# A nanobody interface with the antiterminator Rof

A single tryptophan occurs in the sequence of Rof, a transcriptional antiterminator from Piscirickettsiaceae. It lies in a strand between valine and proline, within a site that also offers charged and polar side chains to a nanobody (VHH). Every structure and binding effect described here is inferred by computation, and none has been observed experimentally.

Target sequence, possibly one domain of the protein: MPISCHLYDQLEVAAMRKQTVRLTFEPPHSETVFEGVITDLFSRNGEEFLKAKNGDQENLVWPLEGLVSIERLKDPK

Starting nanobody: QVQLQESGGGLVQAGGSLKLSCTASGLSPSFETMGWFRQIARKKREFVASIGLSDGSTNYLDSVKGRFIISRDDAKNTLYLQMNSLKPEDTAVYYCAASYQERLSDNLQRVAYWGQGTQVTVSS

In silico complex, binder last:
Amino acid sequence: MPISCHLYDQLEVAAMRKQTVRLTFEPPHSETVFEGVITDLFSRNGEEFLKAKNGDQENLVWPLEGLVSIERLKDPK
Amino acid sequence: QVQLQESGGGLVQAGGSLKLSCTASGLSPSFETMGWFRQIARKKREFVASIGLSDGSTNYLDSVKGRFIISRDDAKNTLYLQMNSLKPEDTAVYYCAASYQERLSDNLQRVAYWGQGTQVTVSS
């Protein structure tokens, strides 16, 4: 299911501003809630992805398909 | 919808062998890595082995190198783990995993999908 233009725009703004976000994905995705910083948005094989980091964990890659929501979080937890 | 289903677990004596299978359906062409993790009770899941879907490269947990062999059959969308010279320390629930990232490690956030798990019990 493609995400809305509004949700995609929120992802772009959060990435540009290096904001910490909470992302929620629908099952069966292994990570249903992720908190971290989006570092890139890209396409691969006709599918759209985000790249993110969380603490010392970098280059985490998830598809935009299945993304339900994005919530911007206040300064770092 | 991606689904991973493990099979082949069971009870085996130390020194014995088992071969685990993971049948996959709904796989994305964007997946880069599949692998096996295991979970001993009350501990976090531990990386065991991975195989790159494009280049066939393999990586193993040090304690299983030389005993475990990961492989896959592209035509059947099936991942295997041949486990030889089993030790009681290998007793765990084994999970199949798929990822959009090139490498798997103990960082569980790299895994996009998990299977349901299959129990391997190695008796002394």

Numbering is sequential along each chain, rather than following an antibody scheme. All mutations are in the binder. Each variant is made from, and compared with, the best design so far, called the template.

## CDR1 and its CDR3 neighbors

The first variant is S30Y/Y100W/Q101E. Binder Ser30, in CDR1, hydrogen-bonds to the target's Glu47 and Arg44 backbone and lies against Phe49. In CDR3, Tyr100 covers target Phe49, Val61 and Pro63, while Gln101 meets Leu60 and Val61. Predicted affinity falls, and no reliable pose emerges. Crowding by larger rings or a new charge beside hydrophobic residues could be responsible.

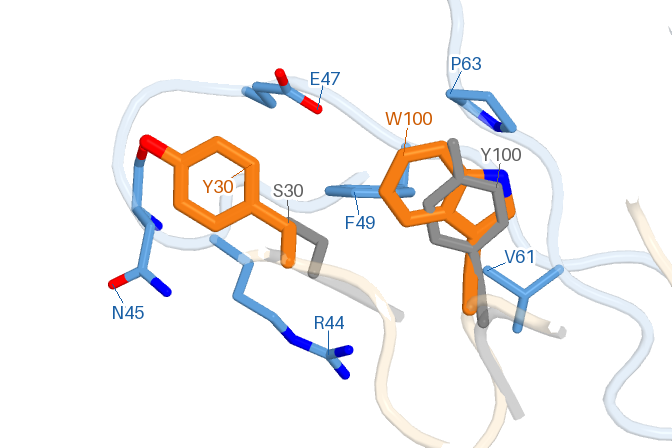
Y100W and S30Y near target Arg44, Glu47, Phe49 and Pro63, with old side chains gray, new ones orange and target residues blue. Throughout, dashed lines are the polar contacts of just the one model drawn; some don't hold up in repeat predictions, and the text doesn't count them.

P29Y/S30W/A112S replaces Ser30 along with Pro29, which rests on target Asn45, and Ala112, whose backbone bonds to the target's own Ser30. The combination is predicted to diminish binding. Its placement is uncertain, but two large aromatics may be too much for this part of CDR1.

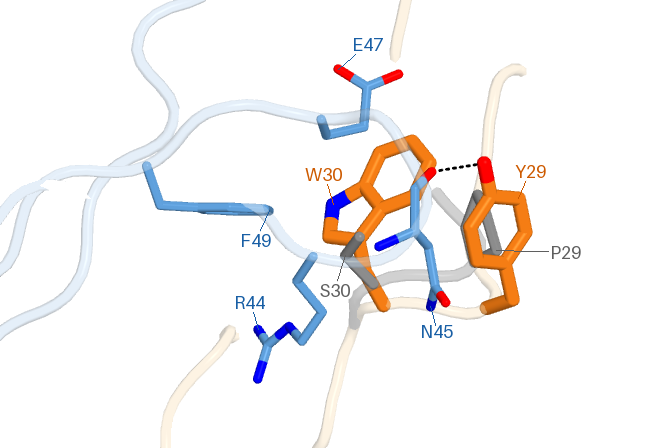
S30W and P29Y beside target Arg44, Asn45, Glu47 and Phe49.

S30N/N107L exchanges the binder's Ser30 hydroxyl for an amide and removes the Asn107 hydrogen bond to target Gln57. Predicted affinity is essentially unchanged, and the template stays. Without a dependable pose, two neutral mutations cannot be distinguished from two that cancel.

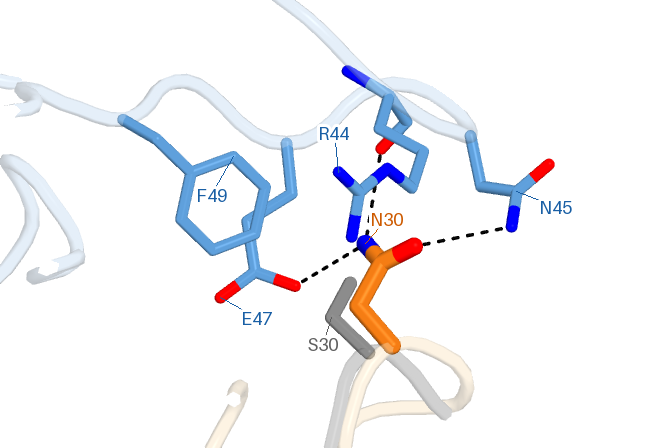
S30N near target Arg44, Asn45, Glu47 and Phe49.

## CDR3 near the target's Trp62

V111L lengthens a CDR3 residue whose only contact is a backbone hydrogen bond to target Ser30. This mutation is predicted to boost binding and enters the template. Leu111 lies against target Leu60 and Trp62, so the extra reach probably buries hydrophobic surface that valine misses. Nearby, binder Arg110 now bonds through its backbone to target Ser30, while Gln109 loses its bond to target Glu31.

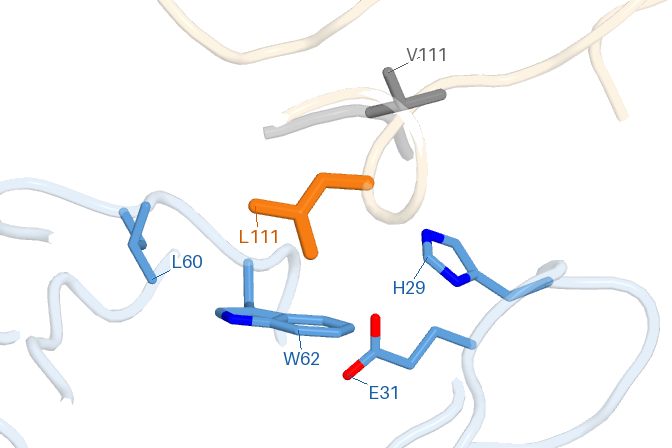
V111L among target His29, Glu31, Leu60 and Trp62.

## Around the target's Arg44 and Glu47

S30P replaces the binder serine that bonds to target Arg44 and Glu47. The variant is inferior by the score and cannot be placed with confidence. Proline has neither a hydroxyl nor a backbone NH, so lost hydrogen bonding or an overly constrained loop may explain the result.

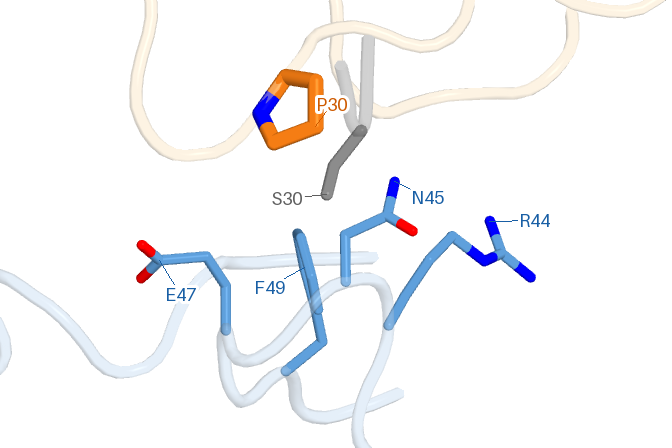
S30P with target Arg44, Asn45, Glu47 and Phe49.

In S30N/Q109S/Y113W, the same serine changes together with Gln109, now without a steady partner, and Tyr113, which lies on target His29. Predicted affinity holds level, leaving the template in place. Asn30 bonds to target Arg44, Asn45 and Glu47, Trp113 reaches both His29 and Pro63, and Ser109 only grazes the target. The loss of backbone bonds from binder Pro29 and Tyr100 may offset the gains.

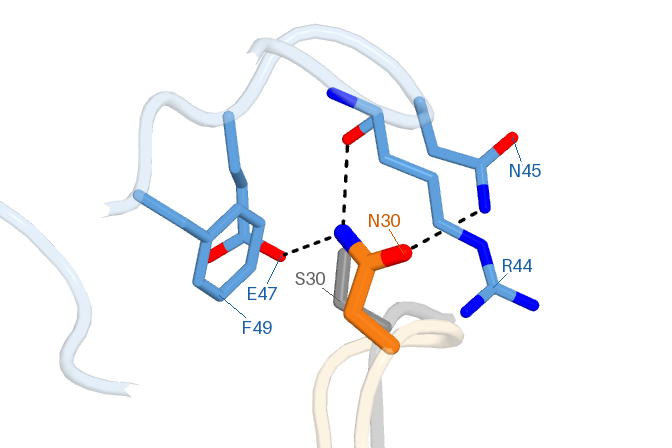
S30N beside target Arg44, Asn45, Glu47 and Phe49.

S30N/R110L/Y113W repeats two of those mutations but keeps Gln109 and replaces Arg110, whose backbone bonds to target Ser30. Predicted affinity rises, and all three are carried forward. Asn30 and Trp113 make the same contacts as in the previous variant, and binder Tyr100 again bonds to target Glu47. Leu110 merely brushes target Thr32 and Trp62, but the Ala112 backbone gains a bond to His29. Leucine may help by settling the loop, although the two variants also differ at position 109.

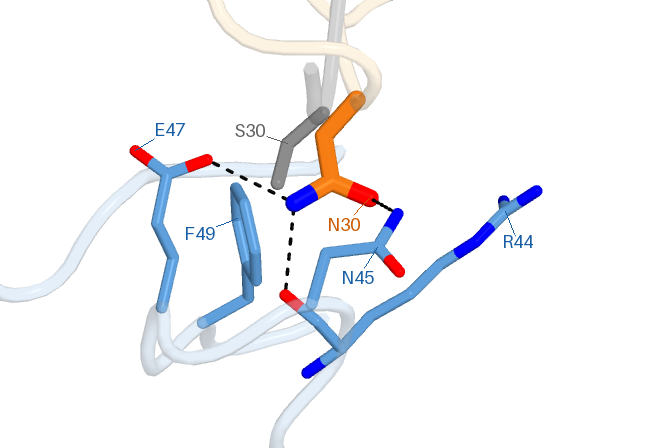
S30N and the surrounding target residues Arg44, Asn45, Glu47 and Phe49.

## CDR3 between the target's His29 and Leu60

L108M/L110P/L111F alters three binder leucines. Leu108 skims target Gln57 and Leu60, Leu110 skims Thr32 and Trp62, and Leu111 now nestles against Phe25, His29 and Trp62. The set is predicted to diminish binding. Met108 settles on Leu60, but Phe111 retains only Trp62. A rigid ring may fit less well than leucine, or Pro110 may distort the loop.

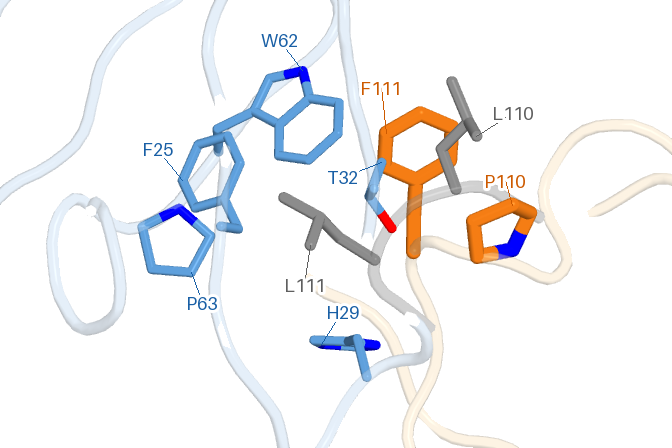
L111F and L110P near target Phe25, His29, Thr32 and Trp62.

L108N/A112W makes the lightly engaged Leu108 polar and enlarges Ala112, whose backbone bonds to target His29. Predicted affinity falls sharply, with no trustworthy pose. The indole might obstruct that close backbone approach, though the loss of leucine could also matter.

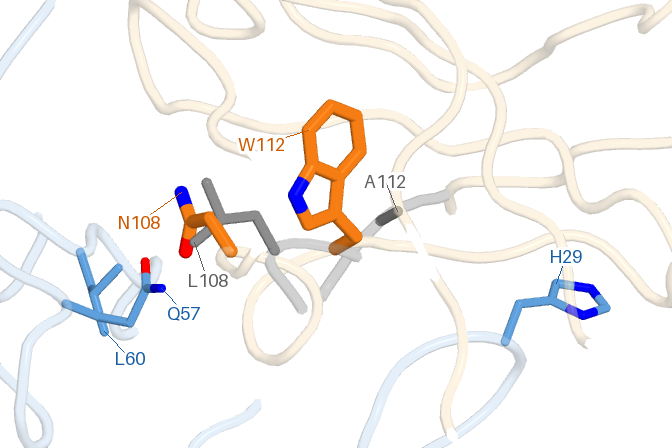
A112W and L108N with target His29, Gln57 and Leu60.

## Contacts along the target's Glu47 and Phe49 strand, and beyond

N30A removes the binder amide that bonds to target Arg44, Asn45 and Glu47. Alanine is inferior by the score. It still lies against Arg44 and Phe49, and backbone bonds from binder residues 29, 30 and 100 return, but the side-chain bonds disappear, as does Ala112's bond to target His29. This single mutation suggests that the amide contributes more than simple packing can supply.

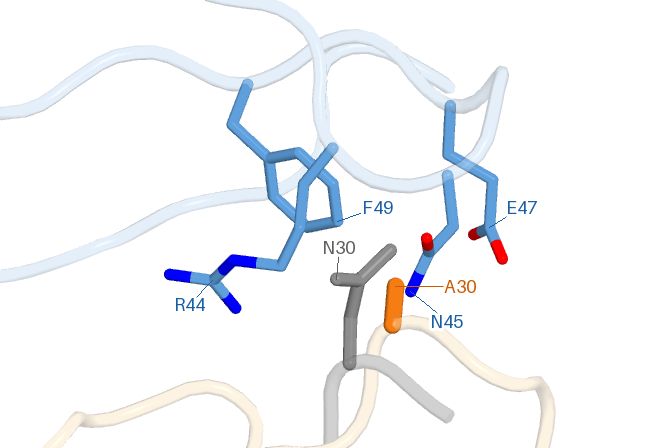
N30A facing target Arg44, Asn45, Glu47 and Phe49.

S28F/Y100R/L108V changes the peripheral Leu108 and both Ser28 and Tyr100, which bond to target Glu47. The tyrosine also covers target Phe49 and Pro63. This combination is predicted to diminish binding greatly, and the pose is unresolved. Arginine could in principle pair with glutamate, but that may not repay the loss of two hydroxyls and the tyrosine ring.

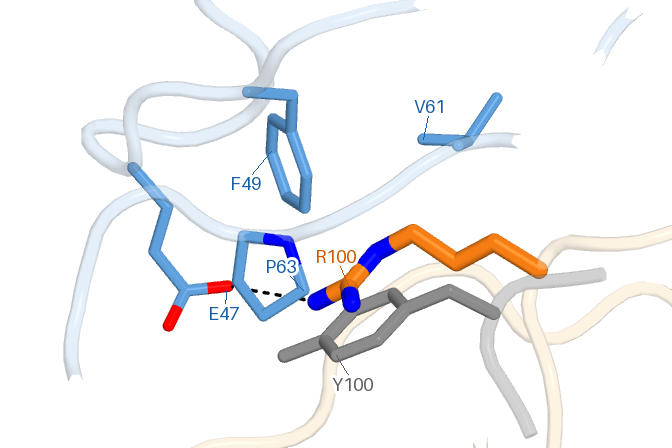
Y100R near target Glu47, Phe49, Val61 and Pro63.

Y100M/Q101M/W113Q replaces that tyrosine, the Gln101 that bonds to the target's Val61 backbone, and the Trp113 that rests on target His29 and Pro63. The variant is far inferior by the score and has no convincing placement. Methionine side chains cannot reproduce those hydrogen bonds, and two aromatic surfaces vanish at once, so the blame cannot be apportioned.

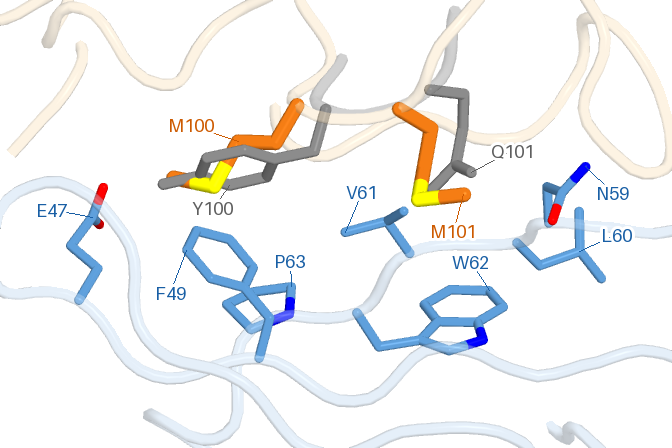
Q101M and Y100M laid onto the template's pose, beside target Glu47, Phe49, Leu60, Val61 and Pro63.

L111A trims the binder leucine that contacts target Phe25, His29 and Trp62. Predicted affinity falls. Alanine keeps only Trp62, and the backbone bonds from binder residues 111 and 112 to His29 are lost. Together with V111L, this suggests that the position needs enough hydrophobic length to reach into the target's surface.

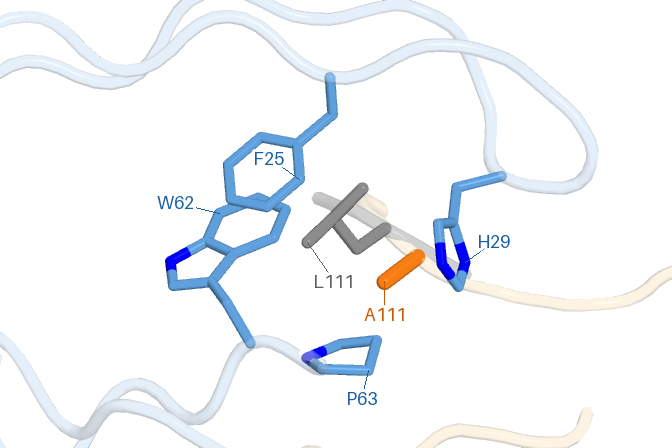
L111A among target Phe25, His29, Trp62 and Pro63.

Y100F/N107T removes the tyrosine hydroxyl that bonds to target Glu47 and replaces Asn107, now only just in reach of target Gln57. The pair is predicted to diminish binding. Phe100 covers target Phe49, Val61 and Pro63, and Thr107 bonds to Gln57. However, the Glu47 bond is gone, along with binder Glu32's salt bridge to target Arg44 and Ala112's bond to His29. The missing hydroxyl is a plausible cause, though it is not tested alone.

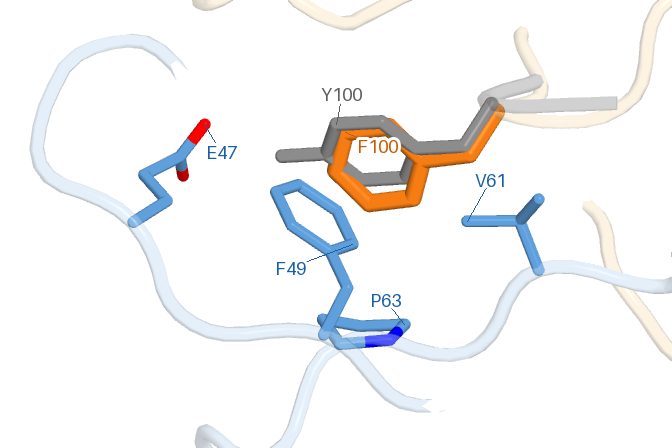
Y100F with target Glu47, Phe49, Val61 and Pro63.

## CDR3 along the target's Gln57 to Trp62 segment

N107Y/L111M enlarges the asparagine near target Gln57 and puts an unbranched chain in place of the leucine beside Phe25, His29 and Trp62. Predicted affinity rises, making this variant the template. Tyr107 leans on Gln57, Met111 lies on Leu60 and Trp62, and binder Gln101 regains contact with Leu60. The ring's broader surface or methionine's flexibility, or both, may improve the fit.

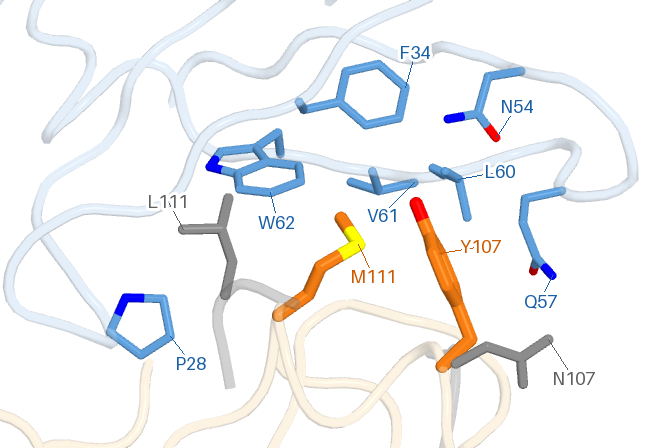
L111M and N107Y near target Phe34, Gln57, Leu60 and Trp62.

Q101N/Q109S/A112I shortens Gln101, which contacts target Leu60 and Val61, and Gln109, which hardly reaches His29. It also enlarges Ala112, whose backbone bonds to His29. The variant is superior by the score and becomes the template.

The pose shifts, yet Asn101 and Ile112 preserve the bonds to the target's Val61 backbone and His29. Ser109 bonds to target Gln57, rests on Leu60 and uses its backbone to bond to Trp62, while binder Asp106 adds a backbone bond to Gln57. Met111 moves from Leu60 and Trp62 toward Phe25 and His29, and Tyr107 leaves Gln57. Q109S appeared earlier in a neutral variant, so any benefit from it probably depends on its neighbors.

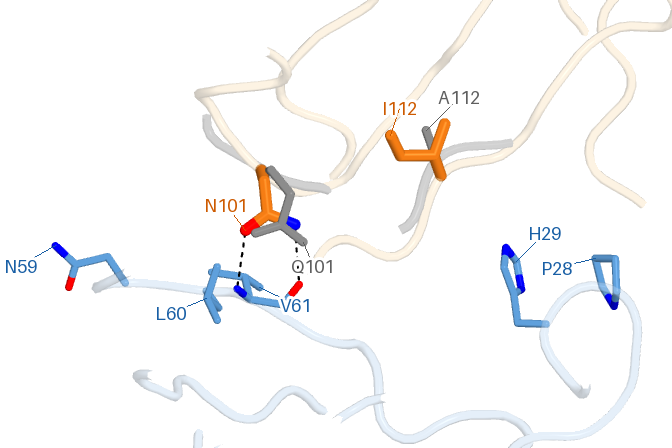
Q101N and A112I beside target His29, Leu60 and Val61.

## Two sides of the site

N30R/L110R introduces arginine at Asn30, which bonds to target Arg44, Asn45 and Glu47, and at Leu110, which lightly touches Phe34, Leu60 and Trp62. Predicted affinity falls steeply, and no pose is reliable. Arg30 may be too long or be repelled by target Arg44, while Arg110 could bring charge to a hydrophobic surface. The template is retained.

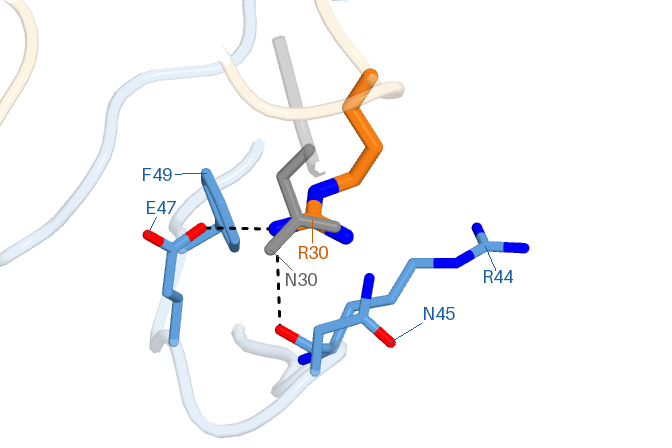
N30R near target Arg44, Asn45, Glu47 and Phe49.

## The resulting design

The best design overall is the Q101N/Q109S/A112I variant, which differs from the start by S30N/Q101N/N107Y/Q109S/R110L/V111M/A112I/Y113W. Its predicted affinity is much higher than the starting nanobody's, and its modelled interface is moderately confident.

Final sequence: QVQLQESGGGLVQAGGSLKLSCTASGLSPNFETMGWFRQIARKKREFVASIGLSDGSTNYLDSVKGRFIISRDDAKNTLYLQMNSLKPEDTAVYYCAASYNERLSDYLSLMIWWGQGTQVTVSS

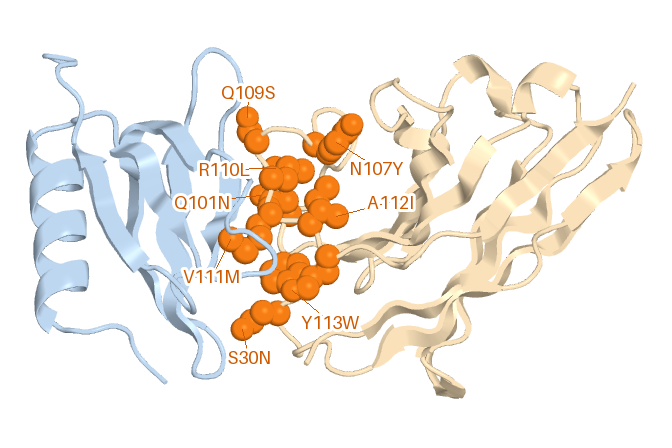
The whole final complex, with the target pale blue, the binder pale orange and side chains that differ from the start shown as orange spheres.

## What this target asks of a binder

Around the target's Arg44, Asn45 and Glu47, the predictions favor compact hydrogen-bonding side chains, with serine at binder position 28 and asparagine at 30. Tyrosine suits position 100, apparently because it both bonds to target Glu47 and covers Phe49 and Pro63.

In CDR3, they favor leucine or methionine at 111, against the target's hydrophobic surface around Phe25, Phe34 and Trp62. In combination, they also favor asparagine at 101 for the target's Val61 backbone, serine at 109 near Gln57, and leucine at 110. Target His29 is served by the backbone of binder residue 112 and an aromatic ring at 113.

The predictions argue against alanine or proline at binder position 30 and alanine at 111. Large residues at 30, tryptophan at 112 and replacements for Tyr100 also look unfavorable, although each was tested only alongside other mutations.